The target is a DUF1735 domain-containing protein from Bacteroidota.

Target sequence: MAITLWSACKKDYPVDEDGLLITSRTECYVSNFELLGTDYVTVRTKAAVIDTLAQTIRVEVFNGTDLKNLYPQFSLITDAKLDPKIVGKVDFSNLASPKVWTVVSGNRQVRKPYTVYITVQPR

Starting nanobody (VHH), numbered sequentially along the chain: QVQLQESGGGLVQPGGSLRLSCAASGFTFSDYSMSWVRQAPGEGREWVSDIFWDGAMTFYADSVKGRFTIARDNVKNTLYLLMDSLKSDDTAVYYCARIYRGRSLGSLSSIDHWGQGTQVTVSS

This is the structural model for those sequences.
Amino acid sequence: MAITLWSACKKDYPVDEDGLLITSRTECYVSNFELLGTDYVTVRTKAAVIDTLAQTIRVEVFNGTDLKNLYPQFSLITDAKLDPKIVGKVDFSNLASPKVWTVVSGNRQVRKPYTVYITVQPR
Amino acid sequence: QVQLQESGGGLVQPGGSLRLSCAASGFTFSDYSMSWVRQAPGEGREWVSDIFWDGAMTFYADSVKGRFTIARDNVKNTLYLLMDSLKSDDTAVYYCARIYRGRSLGSLSSIDHWGQGTQVTVSS
């Protein structure tokens, strides 16, 4: 018997400014980072390297990737969210200026910035 | 009225790939987080993956991590599931589902509308 108890246990938790449930979770990390092209196929040559201590994400992309038109995806720990929000495509073409997104825990009290470093596979 | 119509299912060999699509209509697609859920014969429904309304936050069941990719096109009002390295255990009816706005991800109880499903069969 599968019981969906997690939704039933959150009776009095408020919602945040994005309409997302605020919970008691303090965990604050990225578990996966994907980059998709406009065809929604990965442009990564291999899985992203995520260092939760250093709070860095390192991604190698195929040579010839259109860096101006990418869809990044963050898989986060349960109930966490990103700040700022990502709406649509992101331009990663300035490799010398890495982008930063902050992971915000389920209780909204723990904030950890993650820096995304992109390298292009050699020819 | 809210409608979710899945397509792209079929028969595939182990190790193969499929791309599922879900056409959404009758609501503002970009306001809602979306889910894929599957049901194997004789089993309960098993959550597979969620994608936040913005397309940037994704979550996966442990059984599919690294093999499945969820994506959405908020211009075409379409949800996708790209399935790679398919195994016989992935055989199921796959449902597109809408998550009630502002609810927790990764929970079947957060789903307020279901599609009709598309069959995926992985067999040699």

All structures and binding outcomes described here come from computation, not from experiment.

## Trial 1: L105F

The binder bearing L105F is predicted to stick to the target better than the starting design. In CDR3, Leu105 has no stable partner, whereas Phe105 rests against target Leu20, suggesting that the larger ring reaches a hydrophobic surface that leucine misses. Elsewhere, binder Asp54 gains a hydrogen bond to the backbone of target Ile86, and binder Phe59 eases away from target Leu76. This variant becomes the template, the best design so far, on which further substitutions are made.

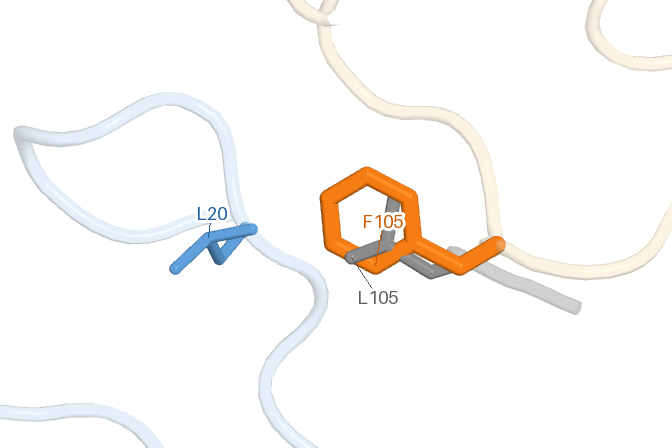
L105F beside target Leu20, with the old side chain in gray, the new one in orange and the target in blue. In every panel, a dashed line is a polar contact in that particular model; the text follows the consensus of the predictions, so the two can differ.

## Trial 2: W53D

Introduced into this binder, W53D is a large setback for predicted binding. The template's Trp53, in CDR2, lies against target Asp18, but the variant cannot be placed reliably on the target. Aspartate removes a broad aromatic surface and would bring a negative charge near another, either of which could explain the loss. Trp53 stays.

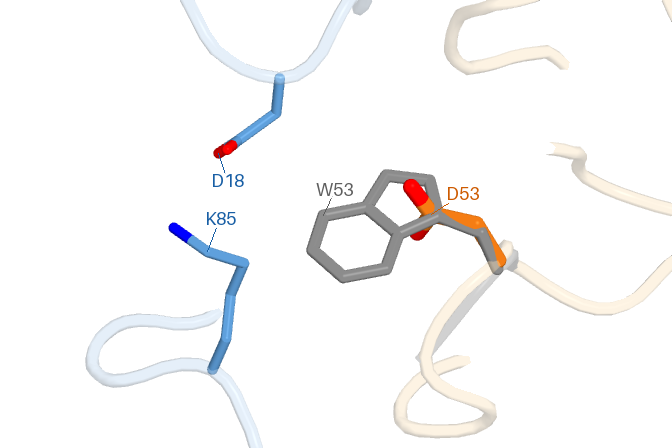
W53D near target Asp18 and Lys85, with the variant laid onto the earlier design's pose.

## Trial 3: F105P

The F105P variant's affinity is estimated to be far lower than the template's. Binder Phe105 leans on target Leu20, while with proline no dependable binding pose emerges. Leucine supported a pose here without any steady contact, so proline's restricted backbone probably disturbs CDR3 beyond the loss of the aromatic ring. The template keeps Phe105.

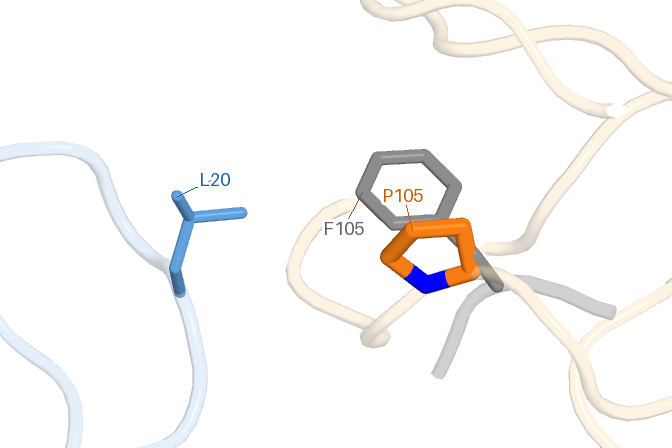
F105P beside target Leu20.

## Trial 4: F59M

In the computational screen, F59M is predicted to leave binding about unchanged. Phe59 in CDR2 only grazes target Leu76, and methionine just brushes target Leu76 and Thr78, as might suit a peripheral position. Binder Asp54 loses its bond to the backbone of target Ile86 and binder Phe105 leaves target Leu20, suggesting that neither contact is essential. The substitution is not carried forward.

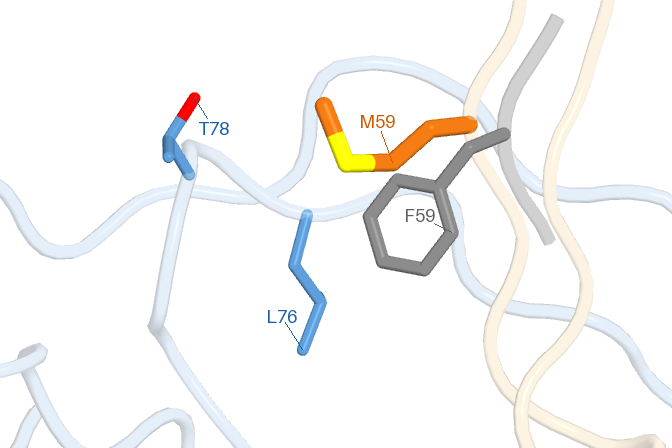
F59M with target Leu76 and Thr78.

## Trial 5: M57I

According to the prediction, M57I makes the binder better at holding the target. Met57 in CDR2 stretches across target Leu76, Lys81 and Leu82, of which isoleucine retains only Leu76. Binder Trp53 gains contact with target Leu20, but binder Asp54 loses its packing and hydrogen bond with target Ile86, and binder Gly102 loses its backbone bond to target Gly19.

These contacts do not readily explain the gain. Possibly the stiffer, beta-branched isoleucine favors the extended backbone with which this segment meets a target strand. M57I joins the template.

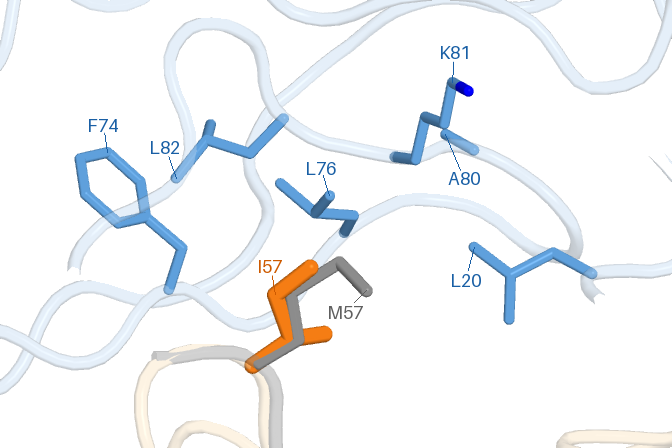
M57I among target Leu20, Phe74, Leu76, Ala80, Lys81 and Leu82.

## Trial 6: I57R

Judged against the template, the I57R variant's modelled hold on the target is much looser. Arginine preserves isoleucine's contact with target Leu76 and adds a hydrogen bond to the backbone of target Ala80. That bond may not repay the cost of placing a flexible, charged side chain on a largely hydrophobic patch. Ile57 remains.

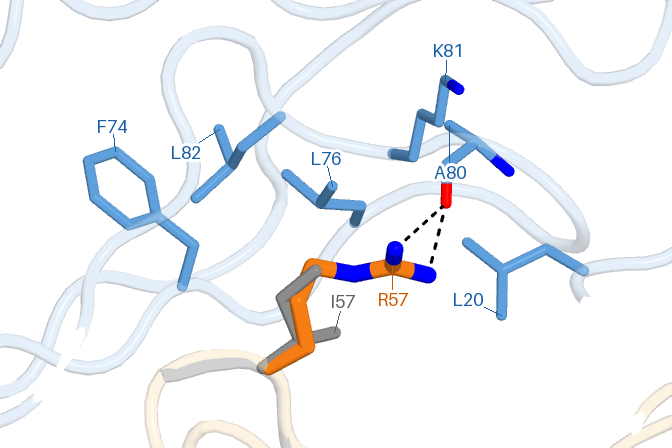
I57R among target Leu20, Phe74, Leu76, Ala80, Lys81 and Leu82.

## Trial 7: F52R

The binder bearing F52R is expected to stick to the target better than the template. Phe52 in CDR2 sits against target Leu20, and arginine maintains this contact while donating a hydrogen bond to the backbone of target Ala80. Its aliphatic stem appears to stand in for the ring as its tip reaches the carbonyl. The same bond accompanied a loss when made from binder position 57, so placement seems decisive. F52R enters the template.

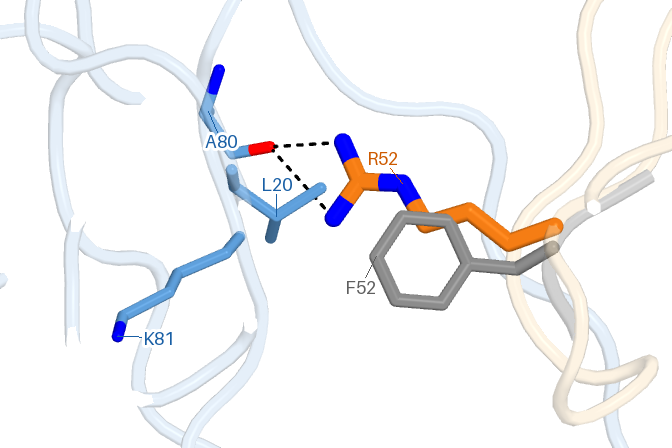
F52R with target Leu20, Ala80 and Lys81.

## Trial 8: T58I

Introduced into the template, T58I is a predicted setback for binding. Thr58 in CDR2 lies against target Gln73, bonds through its backbone to target Phe74 and Ser75, and uses its hydroxyl to bond to Ser75 as well. Isoleucine retains everything except the hydroxyl's bond. It is also bulkier, and this trial alone cannot separate the effect of size from that of polarity. Thr58 is retained.

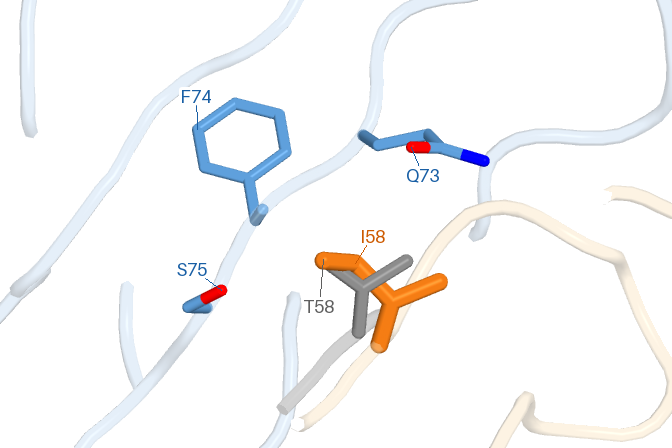
T58I alongside target Gln73, Phe74 and Ser75.

## Trial 9: A56M

The A56M variant's affinity is estimated to be far below that of the template. Ala56 in CDR2 pairs its backbone with that of target Phe74 and nestles against target Ile86. Methionine keeps these interactions and also reaches target Tyr71 and Gly88, while Asp73 in the binder framework loses its hydrogen bond to target Tyr40. Accommodating the longer side chain may shift the binder enough to strain distant contacts. The template is unchanged.

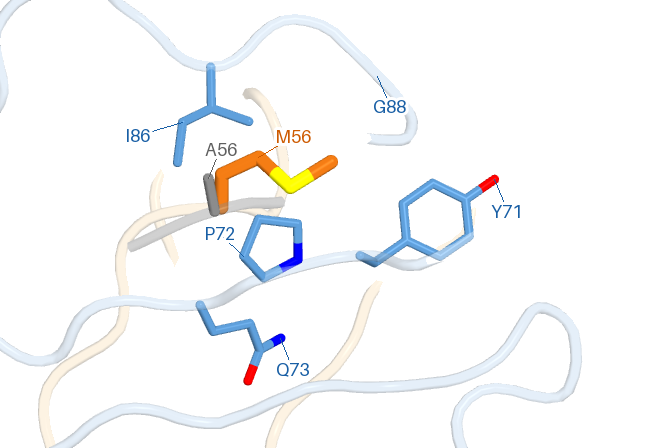
A56M with target Tyr71, Pro72, Gln73, Ile86 and Gly88.

## Trial 10: A56L

In the screen, A56L is predicted to weaken binding greatly. Alanine fits against target Ile86 and bonds to the backbone of target Phe74, but the leucine variant yields no trustworthy pose. Taken with the methionine result, this suggests that there is little spare room where the two backbones meet. Binder Ala56 stays.

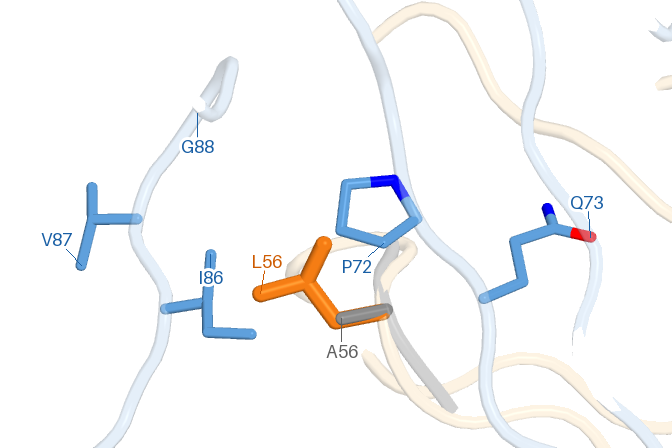
A56L with target Pro72, Gln73, Ile86, Val87 and Gly88.

## Trial 11: S104N

According to the prediction, S104N leaves the binder about as good at holding the target as before. Serine and asparagine at this CDR3 position both merely skim target Leu21 and Asp79. Exchanging small polar side chains probably matters little when neither engages the surface closely. The template keeps Ser104.

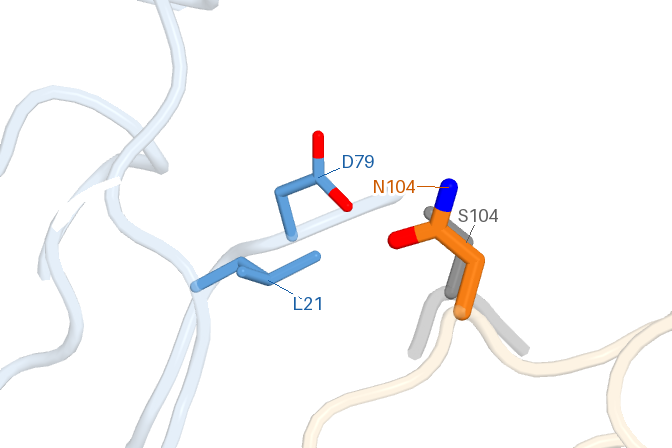
S104N near target Leu21 and Asp79.

## Trial 12: R52M

Compared with the template, the R52M variant has a looser predicted hold on the target. Methionine still covers target Leu20, but its side chain cannot donate arginine's hydrogen bond to the backbone of target Ala80. Since the packing survives, the comparison points to the charged, hydrogen-bonding tip as arginine's advantage. Binder Arg52 is kept.

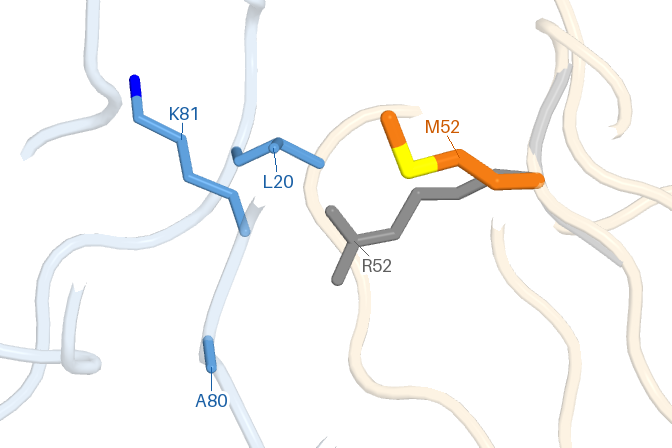
R52M with target Leu20, Ala80 and Lys81.

## Trial 13: R103Q

The binder bearing R103Q is predicted to stick far worse than the template. Arg103 in CDR3 has no persistent contact with the target, whereas glutamine meets target Leu20, Leu21 and Asp79 and hydrogen-bonds to the Leu21 backbone. The added contacts do not explain the loss. Arginine might contribute through its charge or the shape of the loop, and it remains in the template.

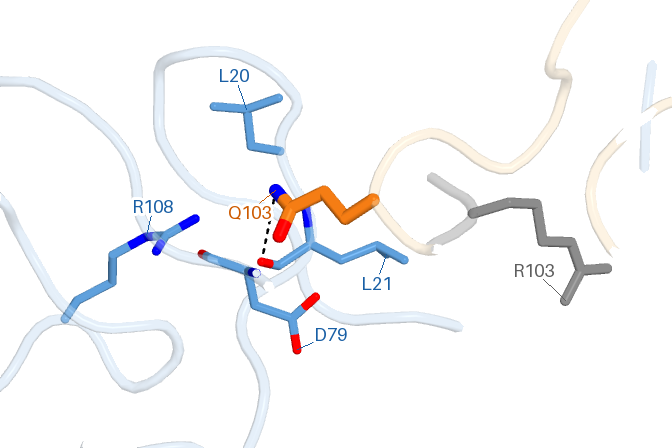
R103Q with target Leu20, Leu21, Asp79 and Arg108, the old binder laid onto the new pose.

## Trial 14: R52T

Placed in this binder, R52T is a setback for computed binding. Threonine appears too short to replace arginine, losing both the packing against target Leu20 and the bond to target Ala80. Binder Ile57 picks up target Lys81 and binder Phe105 regains target Leu20, but these contacts apparently do not compensate. The template again keeps Arg52.

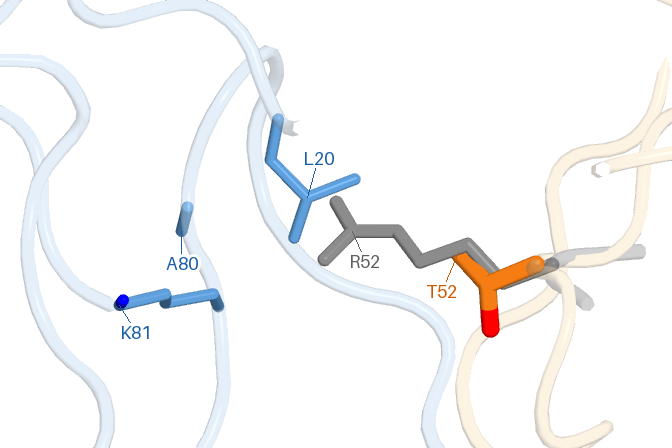
R52T with target Leu20, Ala80 and Lys81.

## Trial 15: Y100P

The Y100P variant's affinity is estimated to be higher than the template's. Neither tyrosine nor proline at this CDR3 position makes lasting contact with the target. The change appears next door, where binder Arg101 now hydrogen-bonds to the backbone of target Asp18 and lies against target Gly19. Proline may hold the loop in a shape that presents its neighbor to the target. Y100P is carried forward.

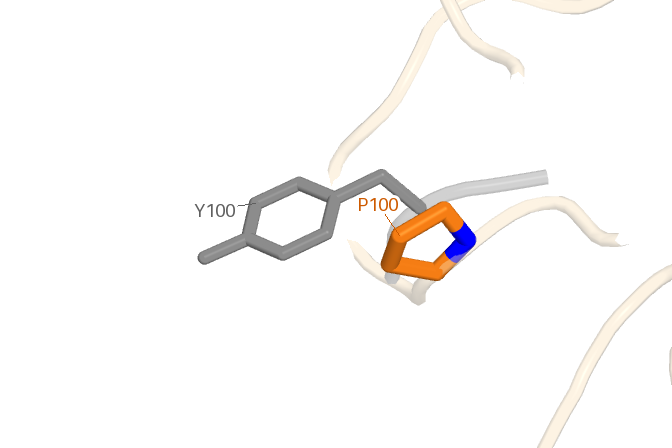
Y100P, with no target residue close enough to be drawn.

## Trial 16: T58V

In the screen, T58V is predicted to leave binding essentially unchanged. Like isoleucine earlier, valine keeps the contact with target Gln73 and the backbone-mediated bonds to target Phe74 and Ser75, while giving up the hydroxyl's bond to Ser75. That bond therefore seems dispensable. Valine is close to threonine in size, so bulk is the likelier reason for isoleucine's setback, although the two trials use different templates. Binder Thr58 stays.

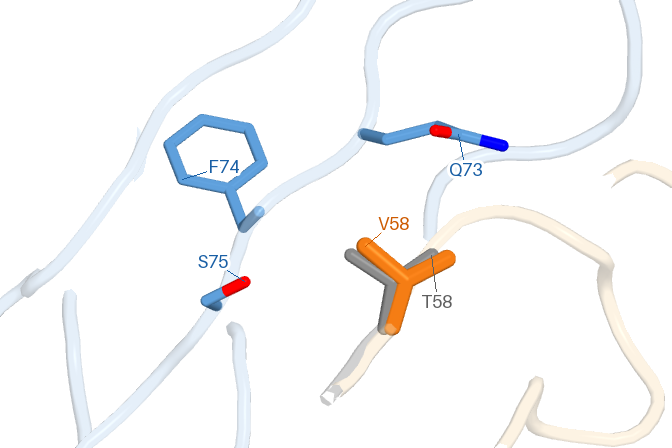
T58V alongside target Gln73, Phe74 and Ser75.

## Trial 17: R101Q

Judged against the template, the R101Q variant's modelled hold is far looser. Binder Arg101 bonds to the backbone of target Asp18 and rests on target Gly19. Glutamine finds no steady partner, and the binder adopts a different pose, suggesting that arginine's reach and charge help anchor CDR3 on this acidic loop. The substitution is dropped.

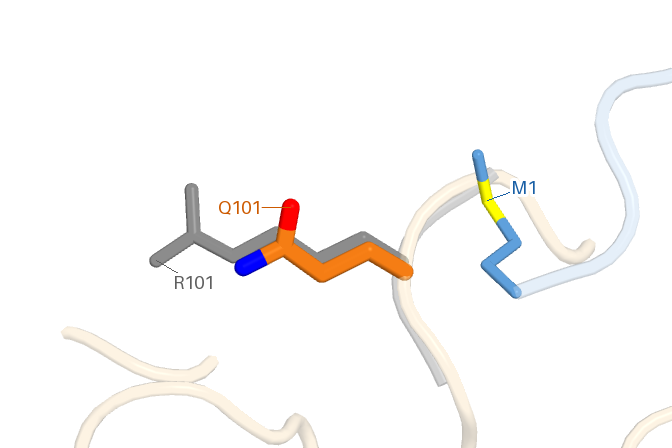
R101Q with target Met1, the old binder laid onto the new pose.

## The resulting design

The best design overall carries F52R/M57I/Y100P/L105F. It is predicted to bind far better than the starting nanobody, and its interface is modelled with confidence.

Final sequence: QVQLQESGGGLVQPGGSLRLSCAASGFTFSDYSMSWVRQAPGEGREWVSDIRWDGAITFYADSVKGRFTIARDNVKNTLYLLMDSLKSDDTAVYYCARIPRGRSFGSLSSIDHWGQGTQVTVSS

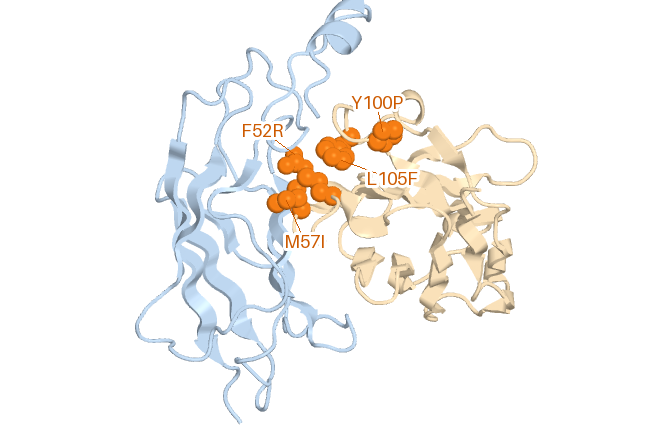
The whole final complex, with the target in pale blue, the binder in pale orange and the side chains that differ from the start as orange spheres.

## What the target wants

The predictions favor a CDR2 that pairs its backbone with the target strand around Phe74. This calls for a small residue such as alanine at binder position 56, a compact hydrophobic one such as isoleucine at 57 against target Leu76 and Leu82, and threonine or valine at 58. Binder Arg52 suits the combination of target Leu20 and the Ala80 backbone, while binder Trp53 spreads its ring over target Asp18 and Leu20.

The binder framework extends the interface, although no trial tests it. Its Ala71, Asp73 and Tyr80 gather around target Tyr40, its Thr69 meets target Leu36, and its Leu82 meets target Val41.

In CDR3, the predictions favor Pro100 followed by Arg101 and Gly102, the latter pair bonding to the target backbone at Asp18 and Gly19. Binder Arg103 and Phe105 are also preferred, though neither has a steady contact in the final model. Binder positions 59 and 104 tolerate the mild substitutions tried.

On the binder, the predictions argue against extra bulk at 56 or 58, arginine at 57, aspartate at 53, proline at 105, and giving up the arginines at 52, 101 or 103. They favor side chains that fit the backbone pairing and the shape of the loops over those that simply add contacts.